Designing a nanobody against a gamma-glutamylcyclotransferase

The site on this glutathione-specific gamma-glutamylcyclotransferase from a Paracoccaceae bacterium poses a mixed chemical problem. Strand backbone offers hydrogen bonds, hydrophobic side chains offer surface to cover, and nearby acidic groups need either water or a polar partner. The starting nanobody meets all of this mostly with its CDR3.

Target: MNKSYFFGYGSLVNIHTHSYLPYEKANIAGWRRKWCYTKFRDTPFLSAHFVDHGQISGLIALVPNNDWSALDERENGYDRTKIPFYSDNNDGISEIQIYHVPDRNLSNYRSKKGIILSYLDCVIKGYLKQFGEEGVADFFETTDGWNCKIFNDRLNPIYPRHVELSPYERSLVDYYLKRAKKK

Starting nanobody: QVQLVESGGGLVQAGGSLRLSCAASGRTSSAYAMGWFRQAQGKEREFVATINLYSSRTYYTNSVKGRFTISRDDATNTVYLQMNSLKPEDTAIYYCAAIRSFIFVSGRLYLTPAYWGQGTQVTVSS

Computed backbone of the complex, before any changes:
Amino acid sequence: MNKSYFFGYGSLVNIHTHSYLPYEKANIAGWRRKWCYTKFRDTPFLSAHFVDHGQISGLIALVPNNDWSALDERENGYDRTKIPFYSDNNDGISEIQIYHVPDRNLSNYRSKKGIILSYLDCVIKGYLKQFGEEGVADFFETTDGWNCKIFNDRLNPIYPRHVELSPYERSLVDYYLKRAKKK
Amino acid sequence: QVQLVESGGGLVQAGGSLRLSCAASGRTSSAYAMGWFRQAQGKEREFVATINLYSSRTYYTNSVKGRFTISRDDATNTVYLQMNSLKPEDTAIYYCAAIRSFIFVSGRLYLTPAYWGQGTQVTVSS
């Protein structure tokens, strides 16, 4: 049986937001994450794009029975793209896809709300669990588009898959976010 | 645009050696790695060897480990495949490729070539 996997680089790295199994830690060269605005909301989406030099960490996970319908609904506003590859691994992986915001959905609006902090909290908690503090630092270093506003919704989270953060986790997000915005 | 030209193929008896060369011209700054792939008649193209252009780390398919060595010469922008102890099953068209992307999962590589050479024939007689 040919197996289809996704490569997750945002909230999909937080395994508490979904039940896709099995999953494994992975890196993809030639890609970077970026914040981008869309036609759908006044807050940016986290996307990924192909670059000459770059590498991002994430997870790959099985899409059971090659049924992408639930993931496509969750990732409304994104397209998925097959990453063509050659491999001699004997693991049955025949397909890996990555979600990204297509050009047709992008918007140039500048007076919108910024990054939803409850969303970023969810993503960073996932990265901390999978990759530790070094992985969190790397997330910020390998993501573009930090020069936008921050919508601090922690008291009344608007992200559907929001998570509770410990004081340590909150301070970690705040520290690296402040560093990323100064660059 | 990258252009890749393979050379060094030919006819050799089993147990013999050949050295393939891949001369790259044009802009190679977007490639993370260079690699060799091969295609036997009637079969799918398969991975043989790759060399990371930044770390010089090499990776080989299991059937060629210990027999084949990939290397590069930065001064001439050339990648080599030294093939020793050749077997009839090594008979194939060998392609050089520039690899712009890859996925690494727990020691496993999934390679995304962007540019290919036209290939050079290697025939190993018994």

Numbering is sequential along each chain, rather than by an antibody scheme. All structures and binding changes here are computed predictions, not observations. Each trial modifies the best design so far, called the parent sequence.

Trial 1. The S30T/L109M variant looks like a worse binder than the parent sequence in the predictions, and is dropped. In CDR1, Thr30 only grazes target Asp52, which serine rested against. In CDR3, Met109 keeps the backbone hydrogen bond to target Asn89 but loses the one to Ser87. Either loss could be responsible.

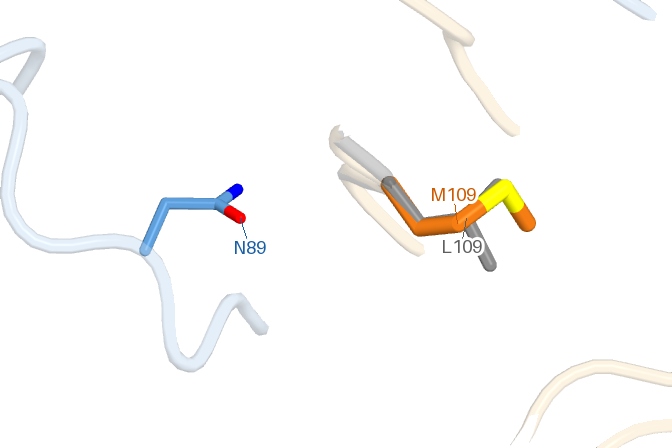
L109M near target Asn89, with the old side chain gray, the new one orange and target residues blue. Each close-up shows one of several predicted models, with close polar atoms joined by dashes; some don't hold up in repeat predictions, and the text doesn't count them.

Trial 2. With I103L, predicted binding suffers. This CDR3 side chain sits among hydrophobic target residues, and leucine keeps Ile28 and Ile96 while trading Ile83 for Phe7. Binder Ser101 also loses its hydrogen bond to the target Ala29 backbone, and binder Tyr110 leaves target Ile93. In these surroundings, moving the side-chain branch seems to unsettle the loop, so isoleucine stays.

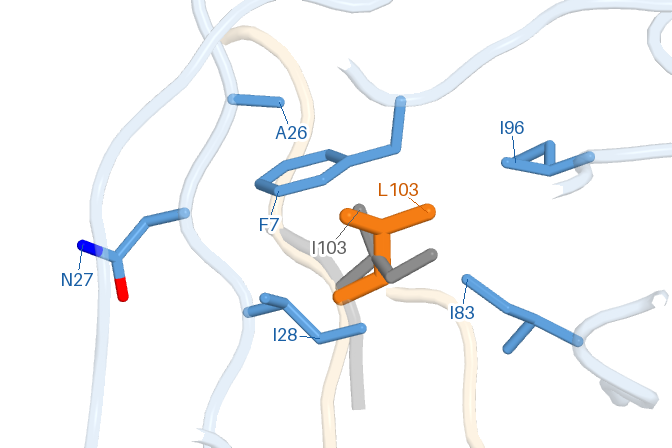
I103L among target Phe7, Ile28, Ile83 and Ile96.

Trial 3. With Y54N/S101R/S106Q, the binder likely ranks far below the parent sequence. In the parent, CDR2's Tyr54 hydrogen-bonds to target His53, while CDR3's Ser101 and Ser106 bond to the target's Ala29 backbone and Glu24. The discarded variant cannot be placed reliably, so the cause is unresolved.

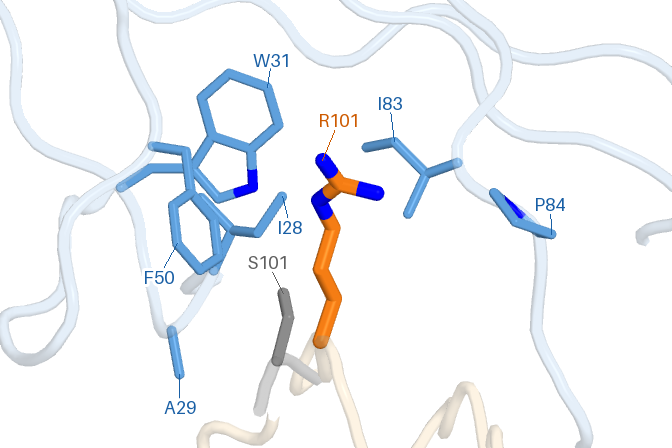
S101R near target Ile28, Trp31, Phe50 and Ile83.

Trial 4. The R108Y variant is predicted to be a far worse binder and is dropped. CDR3's Arg108 forms salt bridges with target Glu24 and Asp91 and lies against Asn89. With tyrosine, no dependable binding arrangement emerges. A neutral ring cannot balance those carboxylates, which suggests the positive charge matters.

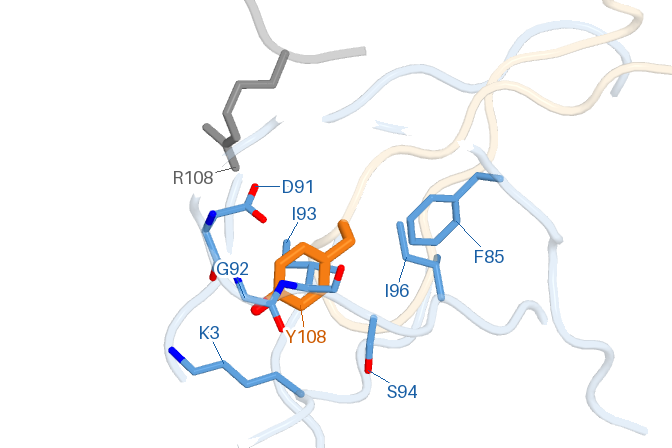
R108Y laid onto the earlier design's pose, near target Phe85, Asp91 and Ile93.

Trial 5. For S29Y, modelled binding declines, and serine stays. The backbone of CDR1's Ser29 hydrogen-bonds to target His53, whereas tyrosine makes no lasting contact. Binder Tyr54 loses its bond to His53 too, so the larger side chain may shift this edge of the interface.

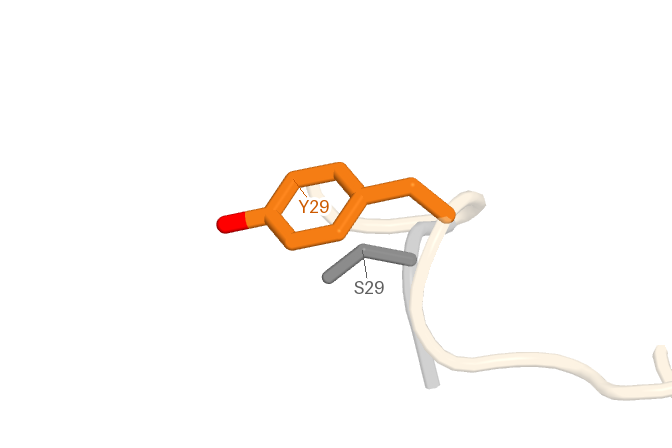
S29Y, with no target residue close enough to be drawn.

Trial 6. With F102M/L109I/T112N, the binder likely ranks above the parent sequence and replaces it. All three lie in CDR3. Met102 gives up phenylalanine's packing against target Ala29 but keeps the backbone pairing, and Ile109 retains the bonds to target Ser87 and Asn89. Asn112 still bonds to the target Pro84 backbone and now also touches Ile83. Elsewhere, binder Phe104 settles against target Asn27, while binder Tyr54 and Ser101 lose hydrogen bonds. No single change can take the credit.

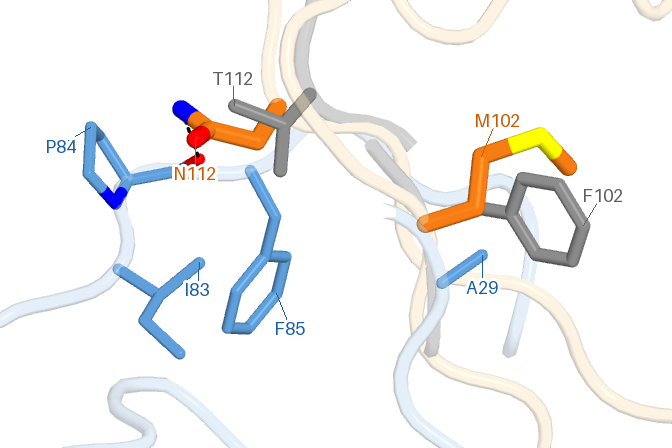
T112N and F102M with target Ala29, Ile83, Pro84 and Phe85.

Trial 7. The S101T/Y110Q variant looks like a far worse binder in the model and is set aside. Thr101 gains packing and a hydrogen bond to target Trp31. Gln110 still touches target Phe85, but leaves Ser87 and swaps tyrosine's bond to Asp91 for one to Ser94. Next door, binder Arg108 loses its Asp91 salt bridge and Ile109 its backbone bonds, suggesting that this stretch of CDR3 loosens.

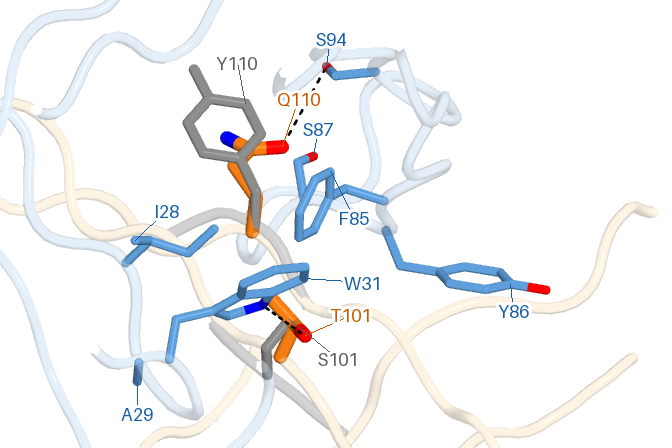
Y110Q and S101T with target Ile28, Trp31, Phe85, Ser87 and Ser94.

Trial 8. With F104L/Y110H/L111M, predicted binding suffers badly, and the parent sequence stands. Its Phe104 and Leu111 pair with the backbone of target Asn27 and Tyr86 respectively, and Tyr110 reaches target Asp91. The shorter histidine might miss that acid, but the variant's placement is too uncertain to tell.

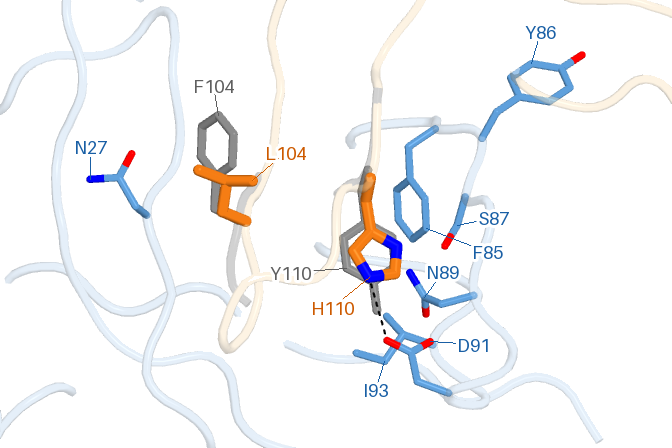
Y110H and F104L with target Asn27, Phe85, Ser87 and Asp91.

Trial 9. With S101T alone, the binder likely ranks above the parent sequence, and the change is kept. Serine only skimmed the target here, whereas threonine lies against Ile28 and hydrogen-bonds to Trp31. Its extra methyl plausibly fills space while positioning the hydroxyl. This also points to Y110Q as the liability in trial 7.

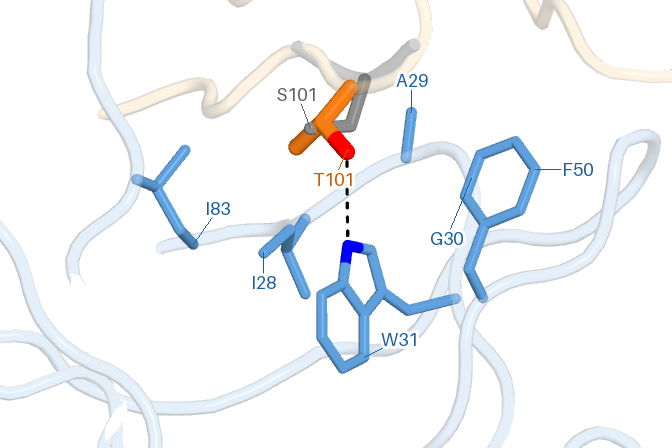
S101T beside target Ile28, Ala29 and Trp31.

Trial 10. The Y32E/I103F/S106R variant is predicted to bind worse and is dropped. CDR1's Glu32 adds a bond to the target His53 backbone, Phe103 trades target Ile83 for Phe7, and Arg106 turns a hydrogen bond with target Glu24 into a salt bridge. These reasonable-looking contacts do not explain the decline.

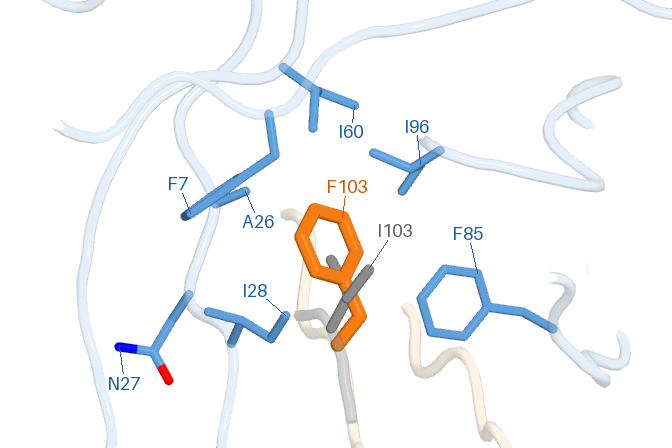
I103F among target Phe7, Ile28, Ile60, Phe85 and Ile96.

Trial 11. For L111A, computed binding is essentially unaffected, so leucine stays. Alanine makes the same backbone hydrogen bond with target Tyr86, suggesting that the main chain does the work here.

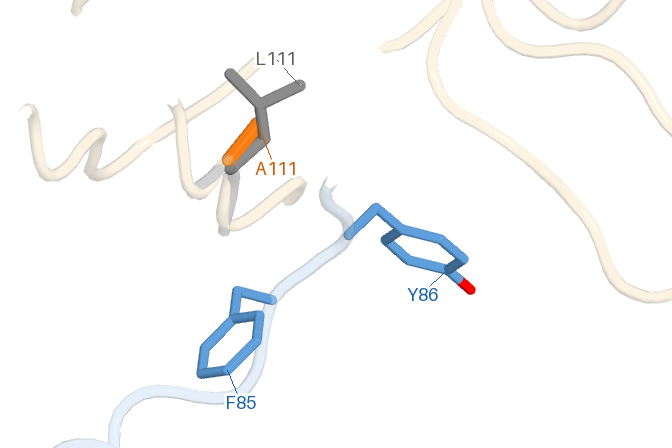
L111A beside target Phe85 and Tyr86.

Trial 12. With S30Y/Y32S/L111F, the binder likely ranks alongside the parent sequence, which is retained. Tyr30 remains peripheral, and Ser32 loosens the contact with target Ala29. Phe111 keeps the backbone bond and adds packing against target Tyr86. Target Asp88 gains binder Phe47 and Ile109 as partners but loses Thr61, so gains and losses may cancel.

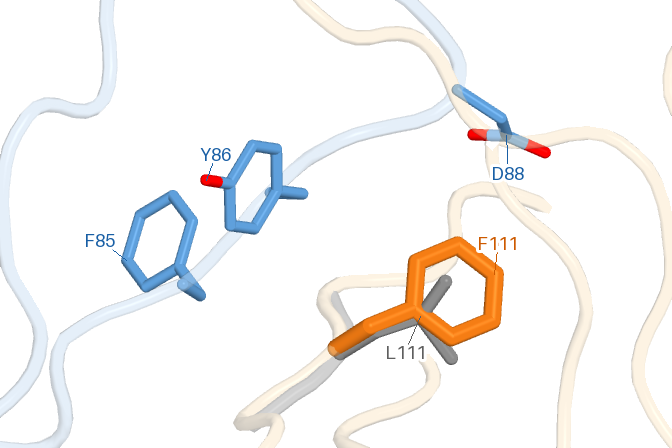
L111F near target Phe85, Tyr86 and Asp88.

Trial 13. The Y54K variant looks neither better nor worse in predicted binding and is not kept. Tyrosine lies against target Asp52 and His53 and bonds to the acid, whereas lysine merely brushes His53 and forms no salt bridge. These probably exposed contacts seem to be worth little.

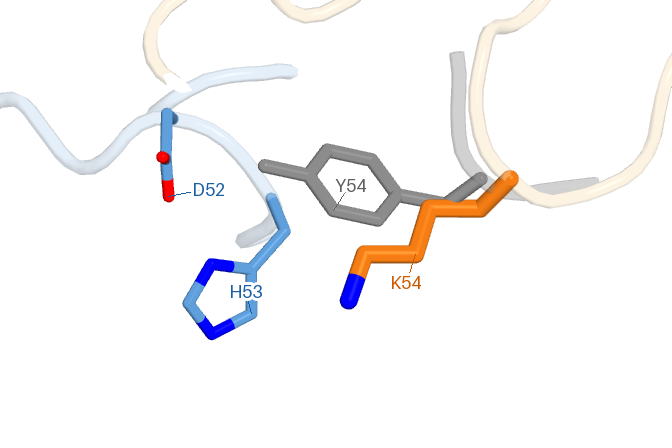
Y54K beside target Asp52 and His53.

Trial 14. With Y54G/L111P, modelled binding is about unchanged, and so the parent sequence stays. Gly54 loses contact with the target. Pro111 rests against target Tyr86 and keeps the backbone bond, presumably through its carbonyl, since proline has no amide hydrogen. A new salt bridge from binder Arg100 to target Asp52 may offset losses such as binder Thr101's bond to target Trp31.

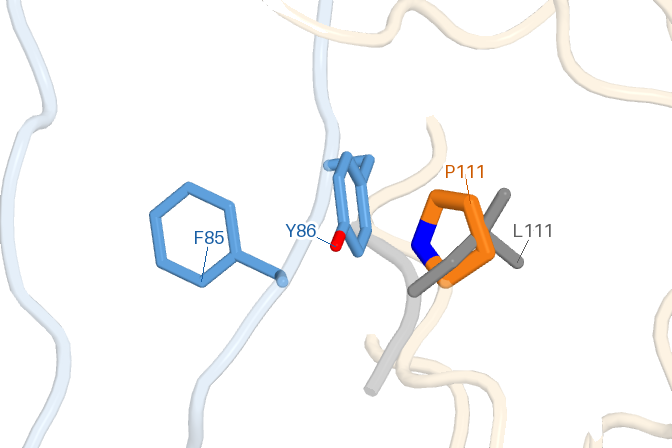
L111P beside target Phe85 and Tyr86.

Trial 15. With Y32R/Y54W/Y110I, the binder likely ranks far below the parent sequence and is discarded. Tyr32 had touched target Ala29, Tyr54 target Asp52 and His53, and Tyr110 target Phe85, Ser87, Asp91 and Ile93. The variant has no trustworthy placement. Losing the ring and hydroxyl at 110 is a plausible cause, though not an isolated one.

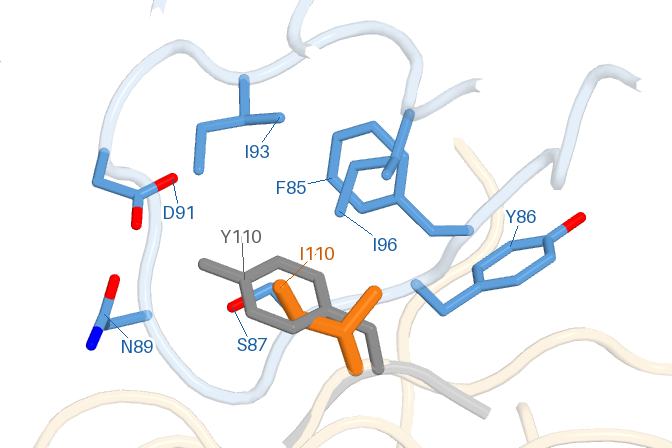
Y110I near target Phe85, Ser87, Asp91 and Ile93.

Trial 16. The S30A variant is predicted to bind about as well as the parent sequence and is not adopted. Serine only skirts target Phe50 and Asp52, and alanine just Phe50, so the hydroxyl appears dispensable.

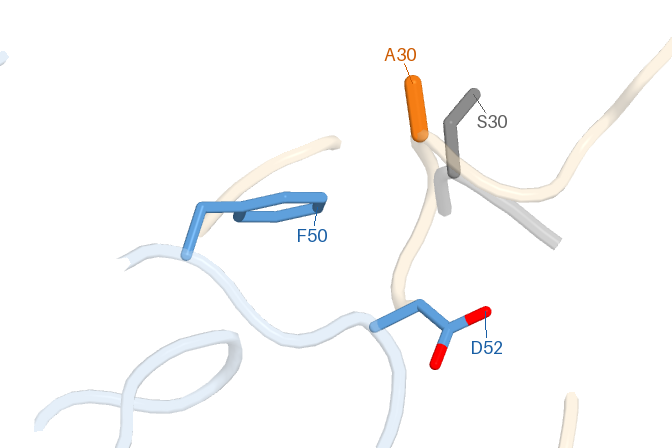
S30A near target Phe50 and Asp52.

Trial 17. With S30D/I103L, predicted binding improves, giving a new parent sequence. Asp30 hardly meets the target. Leu103 again trades target Ile83 for Phe7, but now also reaches Ile60 and Phe85, while binder Thr101 and Asn112 close in on Phe85. Leucine alone fared worse in trial 2, so it may fit better beside its altered CDR3 neighbours, although a contribution from Asp30 cannot be excluded.

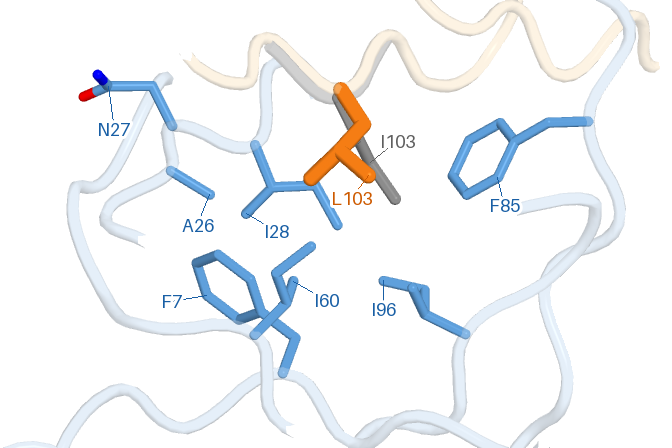
I103L among target Phe7, Ile28, Ile60, Phe85 and Ile96.

Trial 18. With R100Q/L111Y, the binder likely ranks far below the parent sequence, and both changes are dropped. CDR3's Gln100 still touches target Phe50, and Tyr111 keeps the backbone bond to target Tyr86. However, binder Leu103 leaves target Ile60, and binder Arg108 and Ile109 lose their hold on target Asn89. Position 111 has tolerated varied side chains, so losing positive charge near an acidic site is a suspect, but an unproven one.

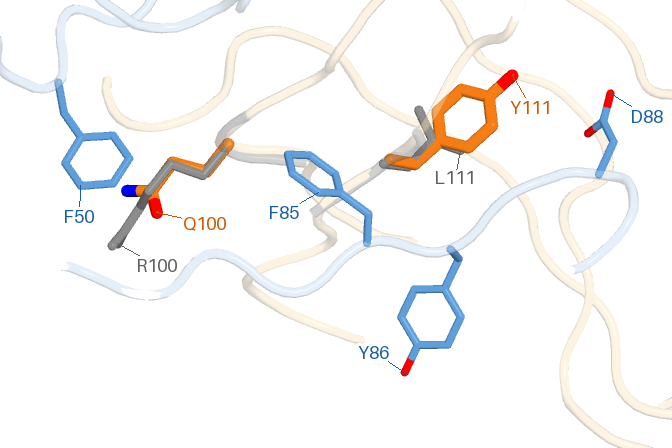
L111Y and R100Q with target Phe50, Phe85, Tyr86 and Asp88.

The best design is that of trial 17, carrying S30D/S101T/F102M/I103L/L109I/T112N. It is predicted to bind far better than the start, with a confidently modelled interface.

Final nanobody: QVQLVESGGGLVQAGGSLRLSCAASGRTSDAYAMGWFRQAQGKEREFVATINLYSSRTYYTNSVKGRFTISRDDATNTVYLQMNSLKPEDTAIYYCAAIRTMLFVSGRIYLNPAYWGQGTQVTVSS

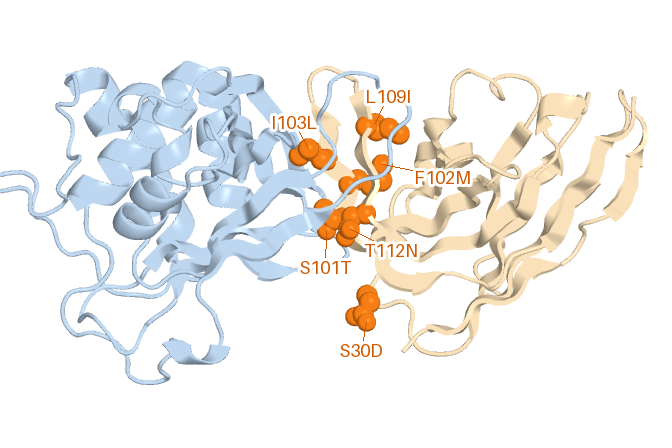
The final complex, with the target pale blue, the binder pale orange and side chains that differ from the start as orange spheres.

For this target, the predictions favor a CDR3 whose backbone at 102, 104, 109 and 111 hydrogen-bonds to target Ala29, Asn27, Asn89 and Tyr86 respectively. Binder Phe37, Arg45, Pro113 and Trp116 also surround target Tyr86, though they were never varied. Position 101 suits threonine, small and able to both pack and bond to target Trp31. Position 103 suits an aliphatic side chain against target Ile28 and Ile96, with leucine favored only in the company of the other final changes. Position 108 appears to need positive charge for target Glu24 and Asp91, and 110 a tyrosine that covers target Phe85 while bonding to Asp91.

Binder positions 30, 54 and 111 are more forgiving, though none shows a clear predicted gain of its own. The predictions argue against tyrosine at 29, removing the charge at 108 and, less directly, replacing Tyr110 or Arg100.